# Reading an antibody interface on a response regulator receiver protein

The target is a response regulator receiver protein from Desulfovibrionales. The binder is an antibody Fv, a heavy-chain and a light-chain variable domain, with residues numbered sequentially along each chain.

Target sequence: MLVVDDEQDFVETLVKRMERRGFKVTGVGSGQEALLLLGKEHFDVIILDVMMPGMDGIETLREIKLAWPKIQVILLSGHGGEEMGIRGMAYGAYAYLLKPVALKTIVETAYTAFEEAGVR

Starting antibody sequence: VH: QVQLQQSGAELMKPGASVKISCKATGYPSKDAFMEWVKQRPGHGLEWIGEIHIAYGYVNYNEKFKGKATFTADTSSNTAYMQLSSLTSEDSAVYYCARSPFTPSLFALYWGQGTSVTVSS VL: DIKMTQSPSSMYASLGERVTITCKASQDIRLGLSWFQQKPGKSPKTLIYRADSYDDGVPSRFSGSGSGQDYSLTISSLEYEDMGIYYCLQLRRYQFTFGSGTKLEIK

The site spans two helical stretches of the target, I58 to L66 and I86 to Y91, plus loop residue G92. It mixes nonpolar side chains (I58, L66, I86, M89, A90) with acids (E59, E63), bases (R62, K65, R87) and aromatic Y91. Every structure and every effect on binding described here is computed from models; none has been tested in the laboratory.

## Heavy-chain H52I + Y55W + P103A

What happens when H52 becomes nonpolar, Y55 gains a larger ring and P103 shrinks to alanine? Predicted binding is weaker, so the parent sequence stays as it was. Neither version settles into a reliable modeled arrangement, so no contacts can be compared and the result has no structural explanation.

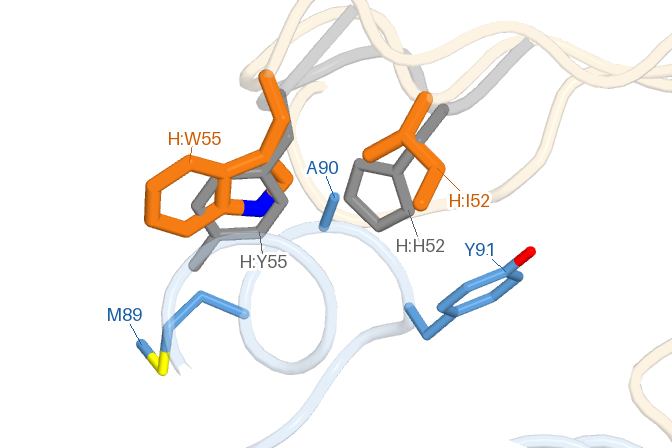
Heavy-chain Y55W and H52I, with the old binder laid onto the new pose: old side chains gray, new ones orange, and target residues M89, A90 and Y91 blue. The close-ups each come from a single predicted structure, whose polar contacts are dashed; some don't hold up in repeat predictions, and the text doesn't count them.

## Heavy-chain Y57R + light-chain R92Y + F96L

Can a positive charge replace heavy-chain Y57 while light-chain R92 becomes aromatic and F96 loses its ring? The combination is computed to be unfavorable and is not kept. Again there is no dependable pose on either side, so the cause stays open.

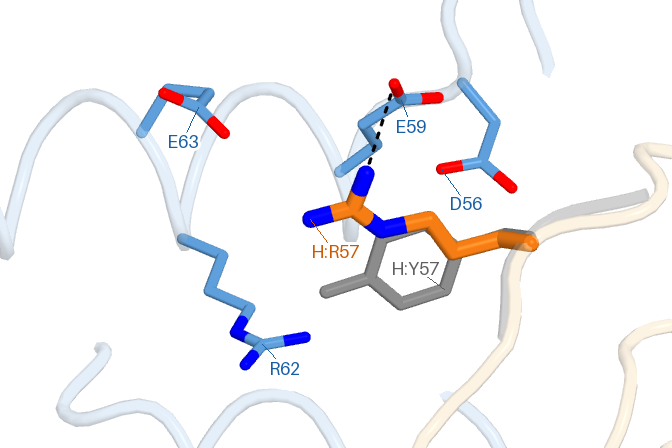
Heavy-chain Y57R, with the old binder laid onto the new pose and target residues D56, E59, R62 and E63 drawn.

## Heavy-chain F101Y + light-chain L31V

Does a hydroxyl on heavy-chain F101, paired with a smaller light-chain residue 31, change the picture? There is a large predicted gain, and both substitutions enter the parent sequence. The model now shows light-chain V31 against target A67, while heavy-chain Y101 has no lasting target contact. That small contact hardly accounts for so large a change, and the two substitutions are not separated.

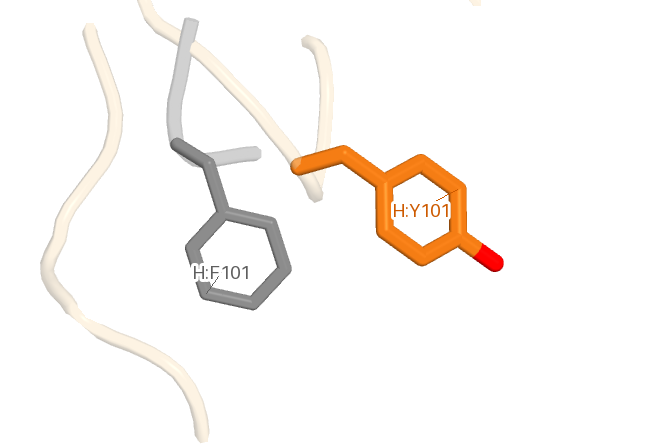
Heavy-chain F101Y, with no target residue close enough to be drawn.

## Light-chain R92F + Y94D

Could this loop trade a base for an aromatic ring, and an aromatic ring for an acid? Predicted binding is reduced, and the parent sequence is retained. There, R92 pairs its charge with target E63, rests on E63 and L66, and bonds to R62 through its backbone; Y94 lies against R62 and hydrogen-bonds to Y91. F92 keeps only the E63 and L66 packing, and D94 makes only slight contact with R62. Aspartate's lack of an aromatic surface probably contributes.

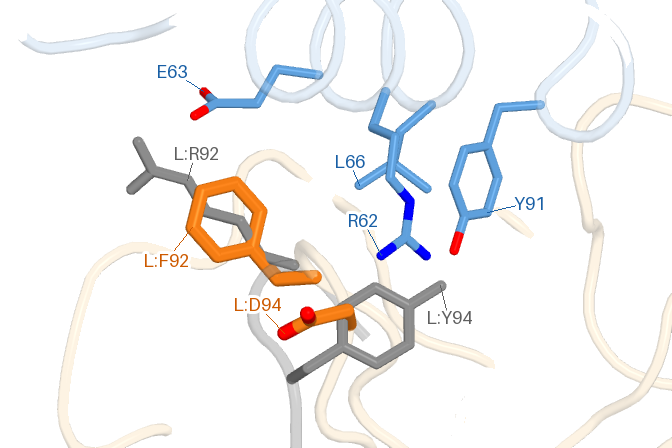
Light-chain R92F and Y94D, with target residues R62, E63, L66 and Y91 drawn.

## Heavy-chain Y55V + Y57E + S104L

Do two tyrosines matter if one becomes small and nonpolar, the other acidic, and S104 grows into leucine? This variant is predicted to be very harmful and is dropped. In the parent sequence, Y55 covers target M89 and A90, Y57 packs against R87 and Y91 and hydrogen-bonds to R87, and S104 bonds to the backbone of K65 while touching L66. The variant has no reliable pose. Losing both aromatic rings may be part of the reason, although S104L is also involved.

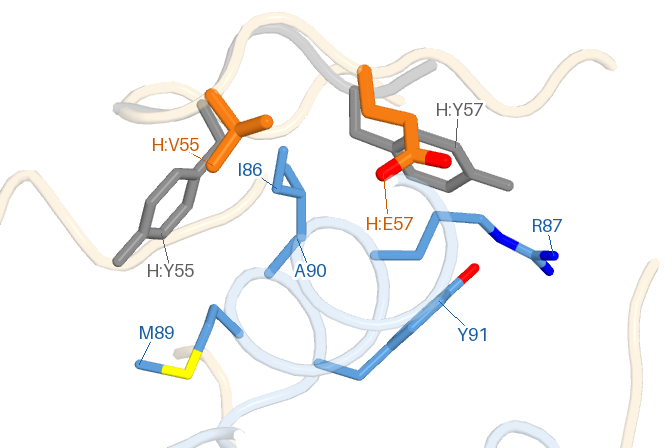
Heavy-chain Y57E and Y55V, with the variant laid onto the earlier design's pose and target residues I86, R87, M89, A90 and Y91 drawn.

## Heavy-chain M34I + S104F + light-chain Y94F

What if position 104 becomes aromatic while light-chain Y94 loses its hydroxyl and M34 is reshaped? Predicted binding is improved, and all three substitutions are carried forward. F104 gives up S104's hydrogen bond but spreads over target R62, K65 and L66. F94 gives up its bond to Y91 yet rests on both R62 and Y91. I34, like M34, has no steady target contact. The larger aromatic surface at 104 is a plausible contributor, not an isolated cause.

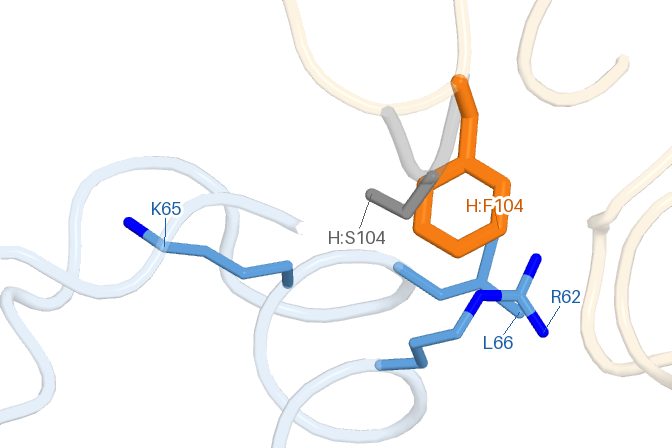
Heavy-chain S104F, with target residues R62, K65 and L66 drawn.

## Heavy-chain H52S + light-chain R92Y

Can H52 shrink to serine while light-chain R92 becomes tyrosine? Predicted binding is far weaker, and neither substitution is adopted. In the parent sequence H52 sits against target A90, while R92 pairs with E63, touches L66 and makes a backbone bond to R62. No trustworthy pose remains, so the damage cannot be assigned to either change.

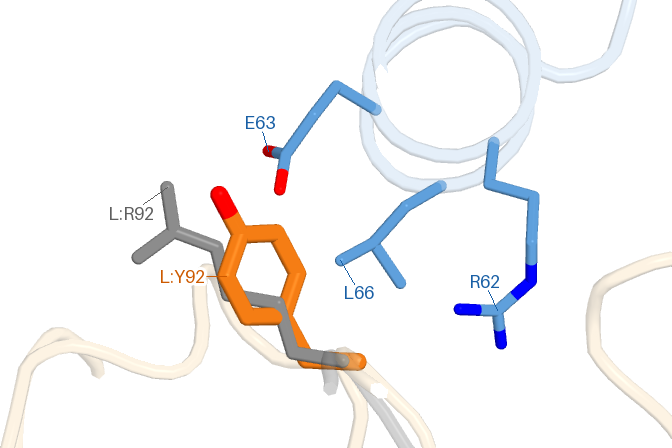
Light-chain R92Y, with the variant laid onto the earlier design's pose and target residues R62, E63 and L66 drawn.

## Heavy-chain G56L + light-chain R92Y

How does R92Y fare beside a leucine at heavy-chain G56? The pair is predicted to be harmful, and the parent sequence is unchanged. Y92 replaces the charge pairing with a hydrogen bond to target E63 and packs on E63 and L66, but the backbone bond to R62 disappears. Heavy-chain P103 also leaves P69. Position 56 has no steady target contact before or after, so its share is unclear.

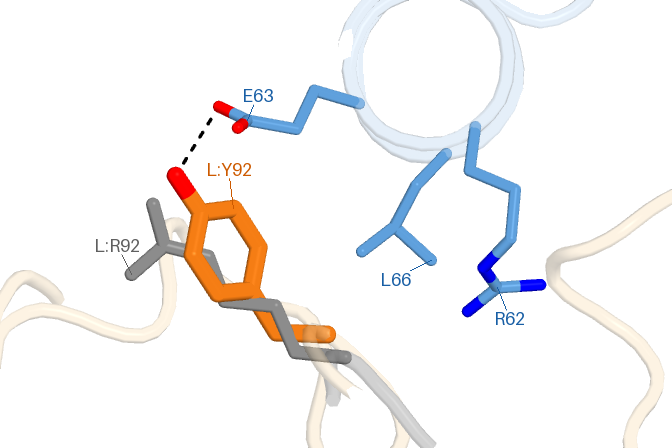
Light-chain R92Y, with target residues R62, E63 and L66 drawn.

## Heavy-chain F33Y + N59L + F104I

Would an added hydroxyl at 33, a nonpolar residue at 59 and a branched, ringless one at 104 be accepted? There is a large predicted loss, and none is kept. The parent sequence has F33 against target A90 and Y91, N59 hydrogen-bonded to Y91, and F104 across R62, K65 and L66. With no firm pose for the variant, the best inference is that isoleucine misses the aromatic surface of F104; the other two changes may matter as much.

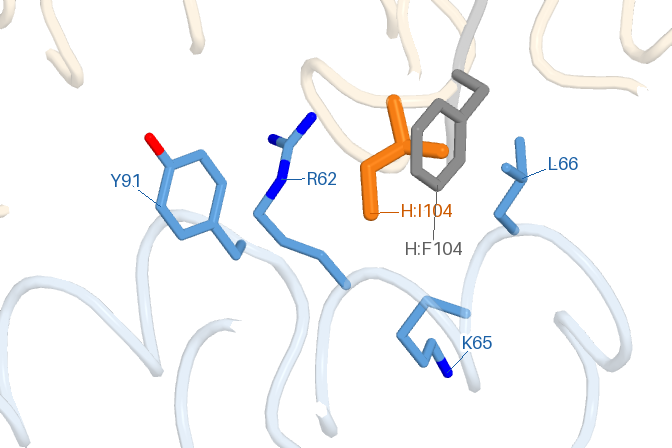
Heavy-chain F104I, with target residues R62, K65, L66 and Y91 drawn.

## Heavy-chain H52S + T102N

Is serine at 52 tolerated alongside a modest polar change at T102? The variant is computed to be strongly unfavorable, so H52 and T102 remain. H52 packs against target A90, whereas T102 has no lasting contact. Serine's smaller side chain may cover A90 less well, but the variant's pose is too uncertain to confirm this.

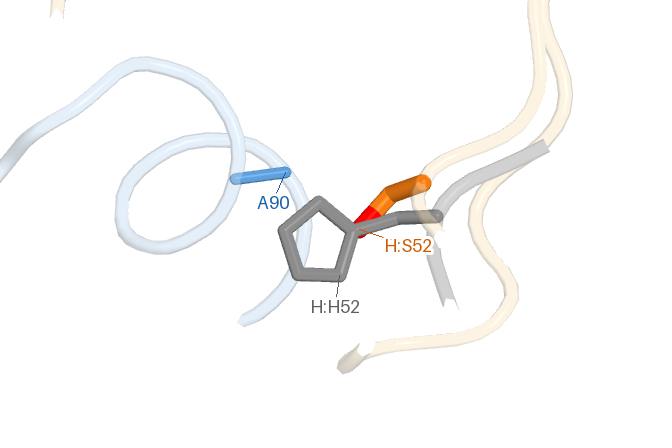
Heavy-chain H52S, with target residue A90 drawn.

## Heavy-chain S29F + H52S + F104P

Can a new ring at 29 offset a smaller residue at 52 and a proline at 104? Predicted binding is much reduced, and the parent sequence stands. S29 had no steady contact to lose; H52 had A90, and F104 had R62, K65 and L66. Proline lacks phenylalanine's aromatic ring, a likely handicap, but no reliable pose separates the three effects.

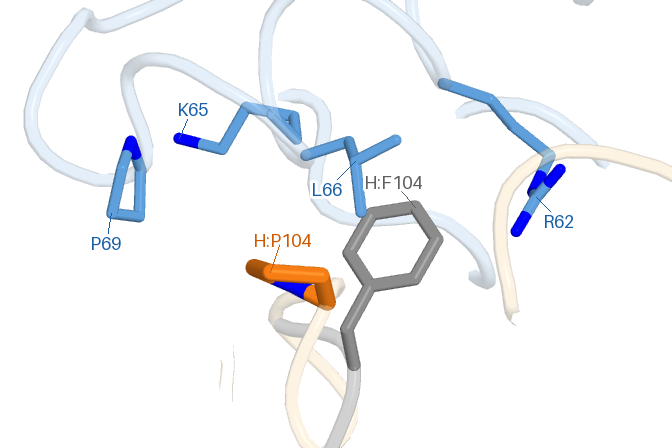
Heavy-chain F104P, with target residues R62, K65, L66 and P69 drawn.

## Heavy-chain F104P + light-chain L91I + R92Y

What does proline at 104 do when H52 is left alone and two light-chain residues change instead? This variant is predicted to be harmful and is set aside. P104 scarcely reaches target K65, where F104 had covered R62, K65 and L66. I91 keeps the backbone bond to R62 and adds contact with L66; Y92 hydrogen-bonds to E63 and packs there, without its own backbone bond to R62. The shrunken surface at 104 plausibly outweighs the gain at 91.

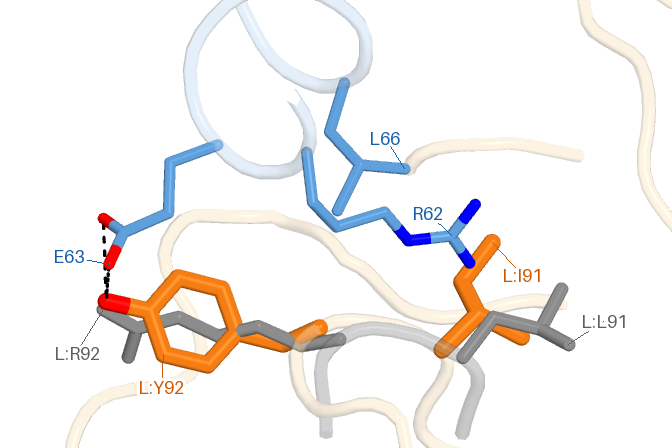
Light-chain R92Y and L91I, with target residues R62, E63 and L66 drawn.

## Light-chain V31Y + R93S + F96Y

Can the light chain give up a charge at R93 while gaining tyrosines at 31 and 96? The combination is predicted to be helpful, and all three substitutions join the parent sequence. Y31 hydrogen-bonds to target E63 and packs on L66, which V31 only grazed. Against that, R93's charge pairs with E59 and E63 vanish, and Y96 loses F96's packing on R62. Tyrosine's mix of ring and hydroxyl may suit the ground near E63 and L66. Heavy-chain contacts also shift, with P103 moving onto R62 and L66, so credit is shared.

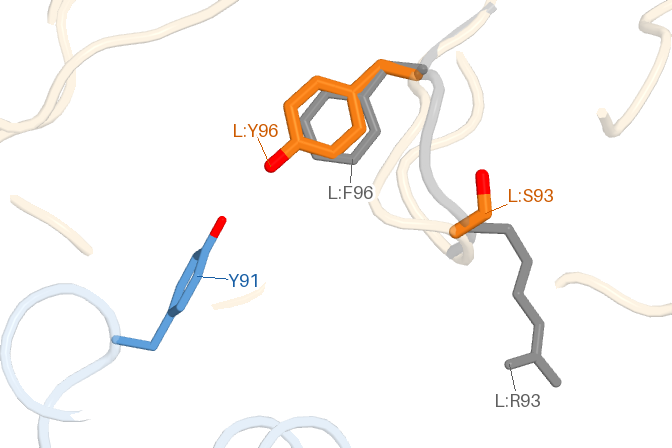
Light-chain R93S and F96Y, with the old binder laid onto the new pose and target residue Y91 drawn.

## Heavy-chain E50Y + F104V + light-chain Y31H

Would a ring at E50, a small residue at 104 and histidine at 31 serve as well? Predicted binding is far weaker, and nothing is carried forward. The parent sequence has E50 hydrogen-bonded to target Y91, F104 against R62, E63 and L66, and Y31 on E63 and L66. Valine offers less surface than phenylalanine, a probable weakness, though the missing pose leaves all three changes under suspicion.

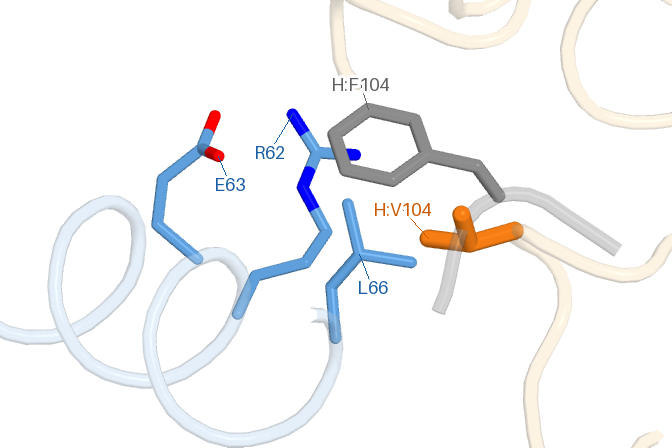
Heavy-chain F104V, with the variant laid onto the earlier design's pose and target residues R62, E63 and L66 drawn.

## Heavy-chain H52N + Y55F + light-chain F94Q

Can asparagine stand in for H52, phenylalanine for Y55 and glutamine for light-chain F94? The predicted loss is large, and the parent sequence is kept. H52 touches target A90, Y55 covers M89 and A90, and F94 nestles among I58, R62 and Y91. Polar, ringless glutamine is probably a poor match for I58 and Y91, but no dependable pose shows which change matters most.

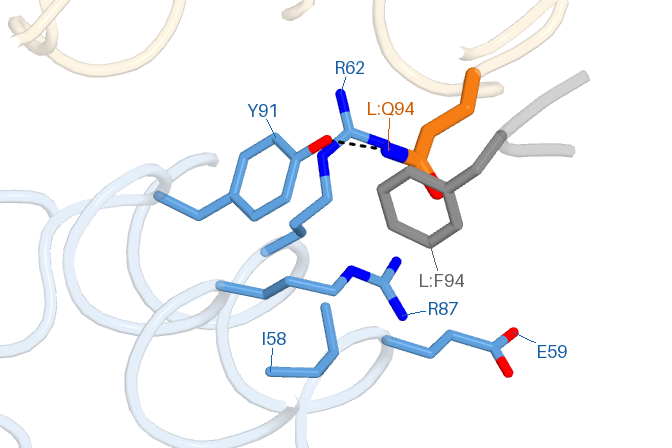
Light-chain F94Q, with target residues I58, E59, R62, R87 and Y91 drawn.

## Heavy-chain Y57F + light-chain F94Y

What if one hydroxyl is removed from heavy-chain Y57 and another is restored at light-chain 94? This small exchange is computed to be highly unfavorable and is rejected. Y57 hydrogen-bonds to target R87 and packs on R87, A90 and Y91; phenylalanine cannot make that side-chain hydrogen bond, which may contribute. F94 packs on I58, R62 and Y91, and the effect of its added hydroxyl cannot be separated.

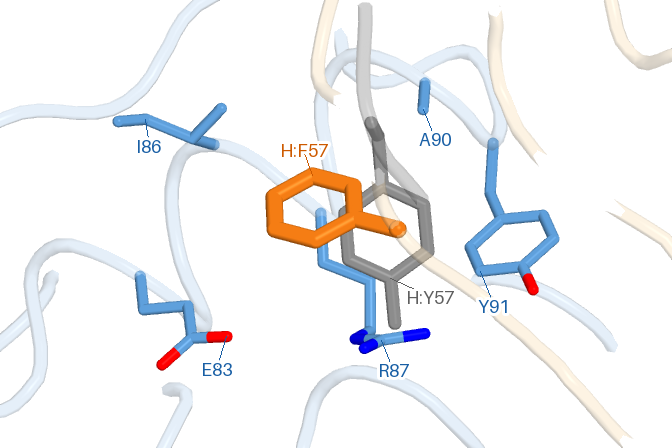
Heavy-chain Y57F, with target residues E83, I86, R87, A90 and Y91 drawn.

## Heavy-chain F104Y + light-chain R92Y

Does a hydroxyl at 104 help, with tyrosine again at light-chain 92? Predicted binding is stronger, and both substitutions are adopted. Y104 keeps the packing on target R62, E63 and L66 and adds hydrogen bonds to R62 and E63. Y92 loses R92's charge pair with E63, but also its like charge near R62, and retains the backbone bond to R62. A ring with a polar group seems well matched to this mixed patch, though the two changes were made together.

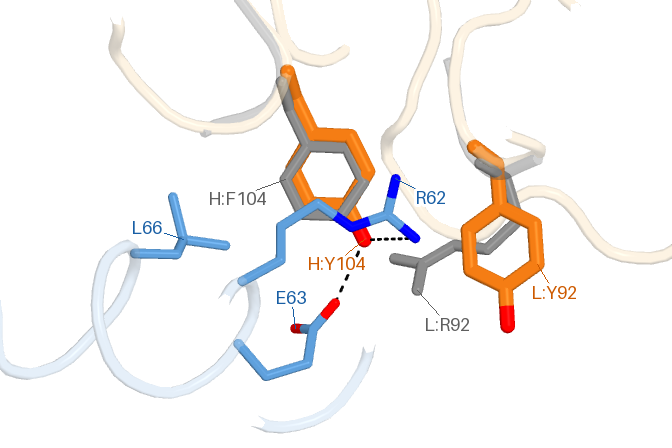
Heavy-chain F104Y and light-chain R92Y, with target residues R62, E63 and L66 drawn.

## The final antibody and what this target wants

This last variant is the overall best, with predicted binding far stronger than the starting antibody's and a confidently modeled interface.

Final antibody sequence: VH: QVQLQQSGAELMKPGASVKISCKATGYPSKDAFIEWVKQRPGHGLEWIGEIHIAYGYVNYNEKFKGKATFTADTSSNTAYMQLSSLTSEDSAVYYCARSPYTPYLFALYWGQGTSVTVSS VL: DIKMTQSPSSMYASLGERVTITCKASQDIRYGLSWFQQKPGKSPKTLIYRADSYDDGVPSRFSGSGSGQDYSLTISSLEYEDMGIYYCLQLYSFQYTFGSGTKLEIK

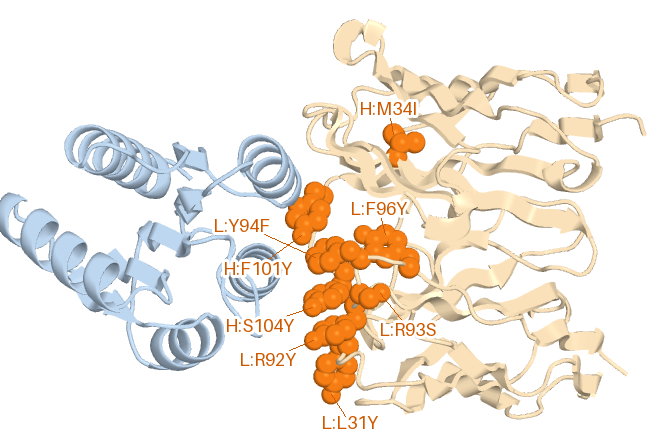
The whole final complex, with the target pale blue, the binder pale orange, and side chains that differ from the start shown as orange spheres.

The predictions favor an aromatic heavy-chain surface over target M89, A90 and Y91, carried by F33, Y55 and Y57, with H52 against A90 and E50 hydrogen-bonded to Y91. Y57 also bonds to R87. Every replacement tried at these five positions accompanied a predicted loss, but always with other changes, so caution about altering them is better supported than any single cause.

At heavy-chain 104, the predictions favor a ring over R62, E63 and L66, ideally one with a polar group. Phenylalanine and then tyrosine appeared in improved variants; leucine, isoleucine, valine and proline appeared only in weaker ones. P103 adds nonpolar contact beside it.

On the light chain, an aromatic residue at 94 suits I58, R62 and Y91, while aspartate and glutamine both coincided with losses. L91 and Y92 contribute backbone bonds to R62, and R30 pairs its charge with E63. Position 92 depends on its surroundings: tyrosine there accompanied several losses before the final gain. Charge pairing alone is therefore a weak guide, since R92 and R93 both gave up pairs with acids in improved variants. What the predictions advise against is trading broad aromatic contact for small or ringless side chains.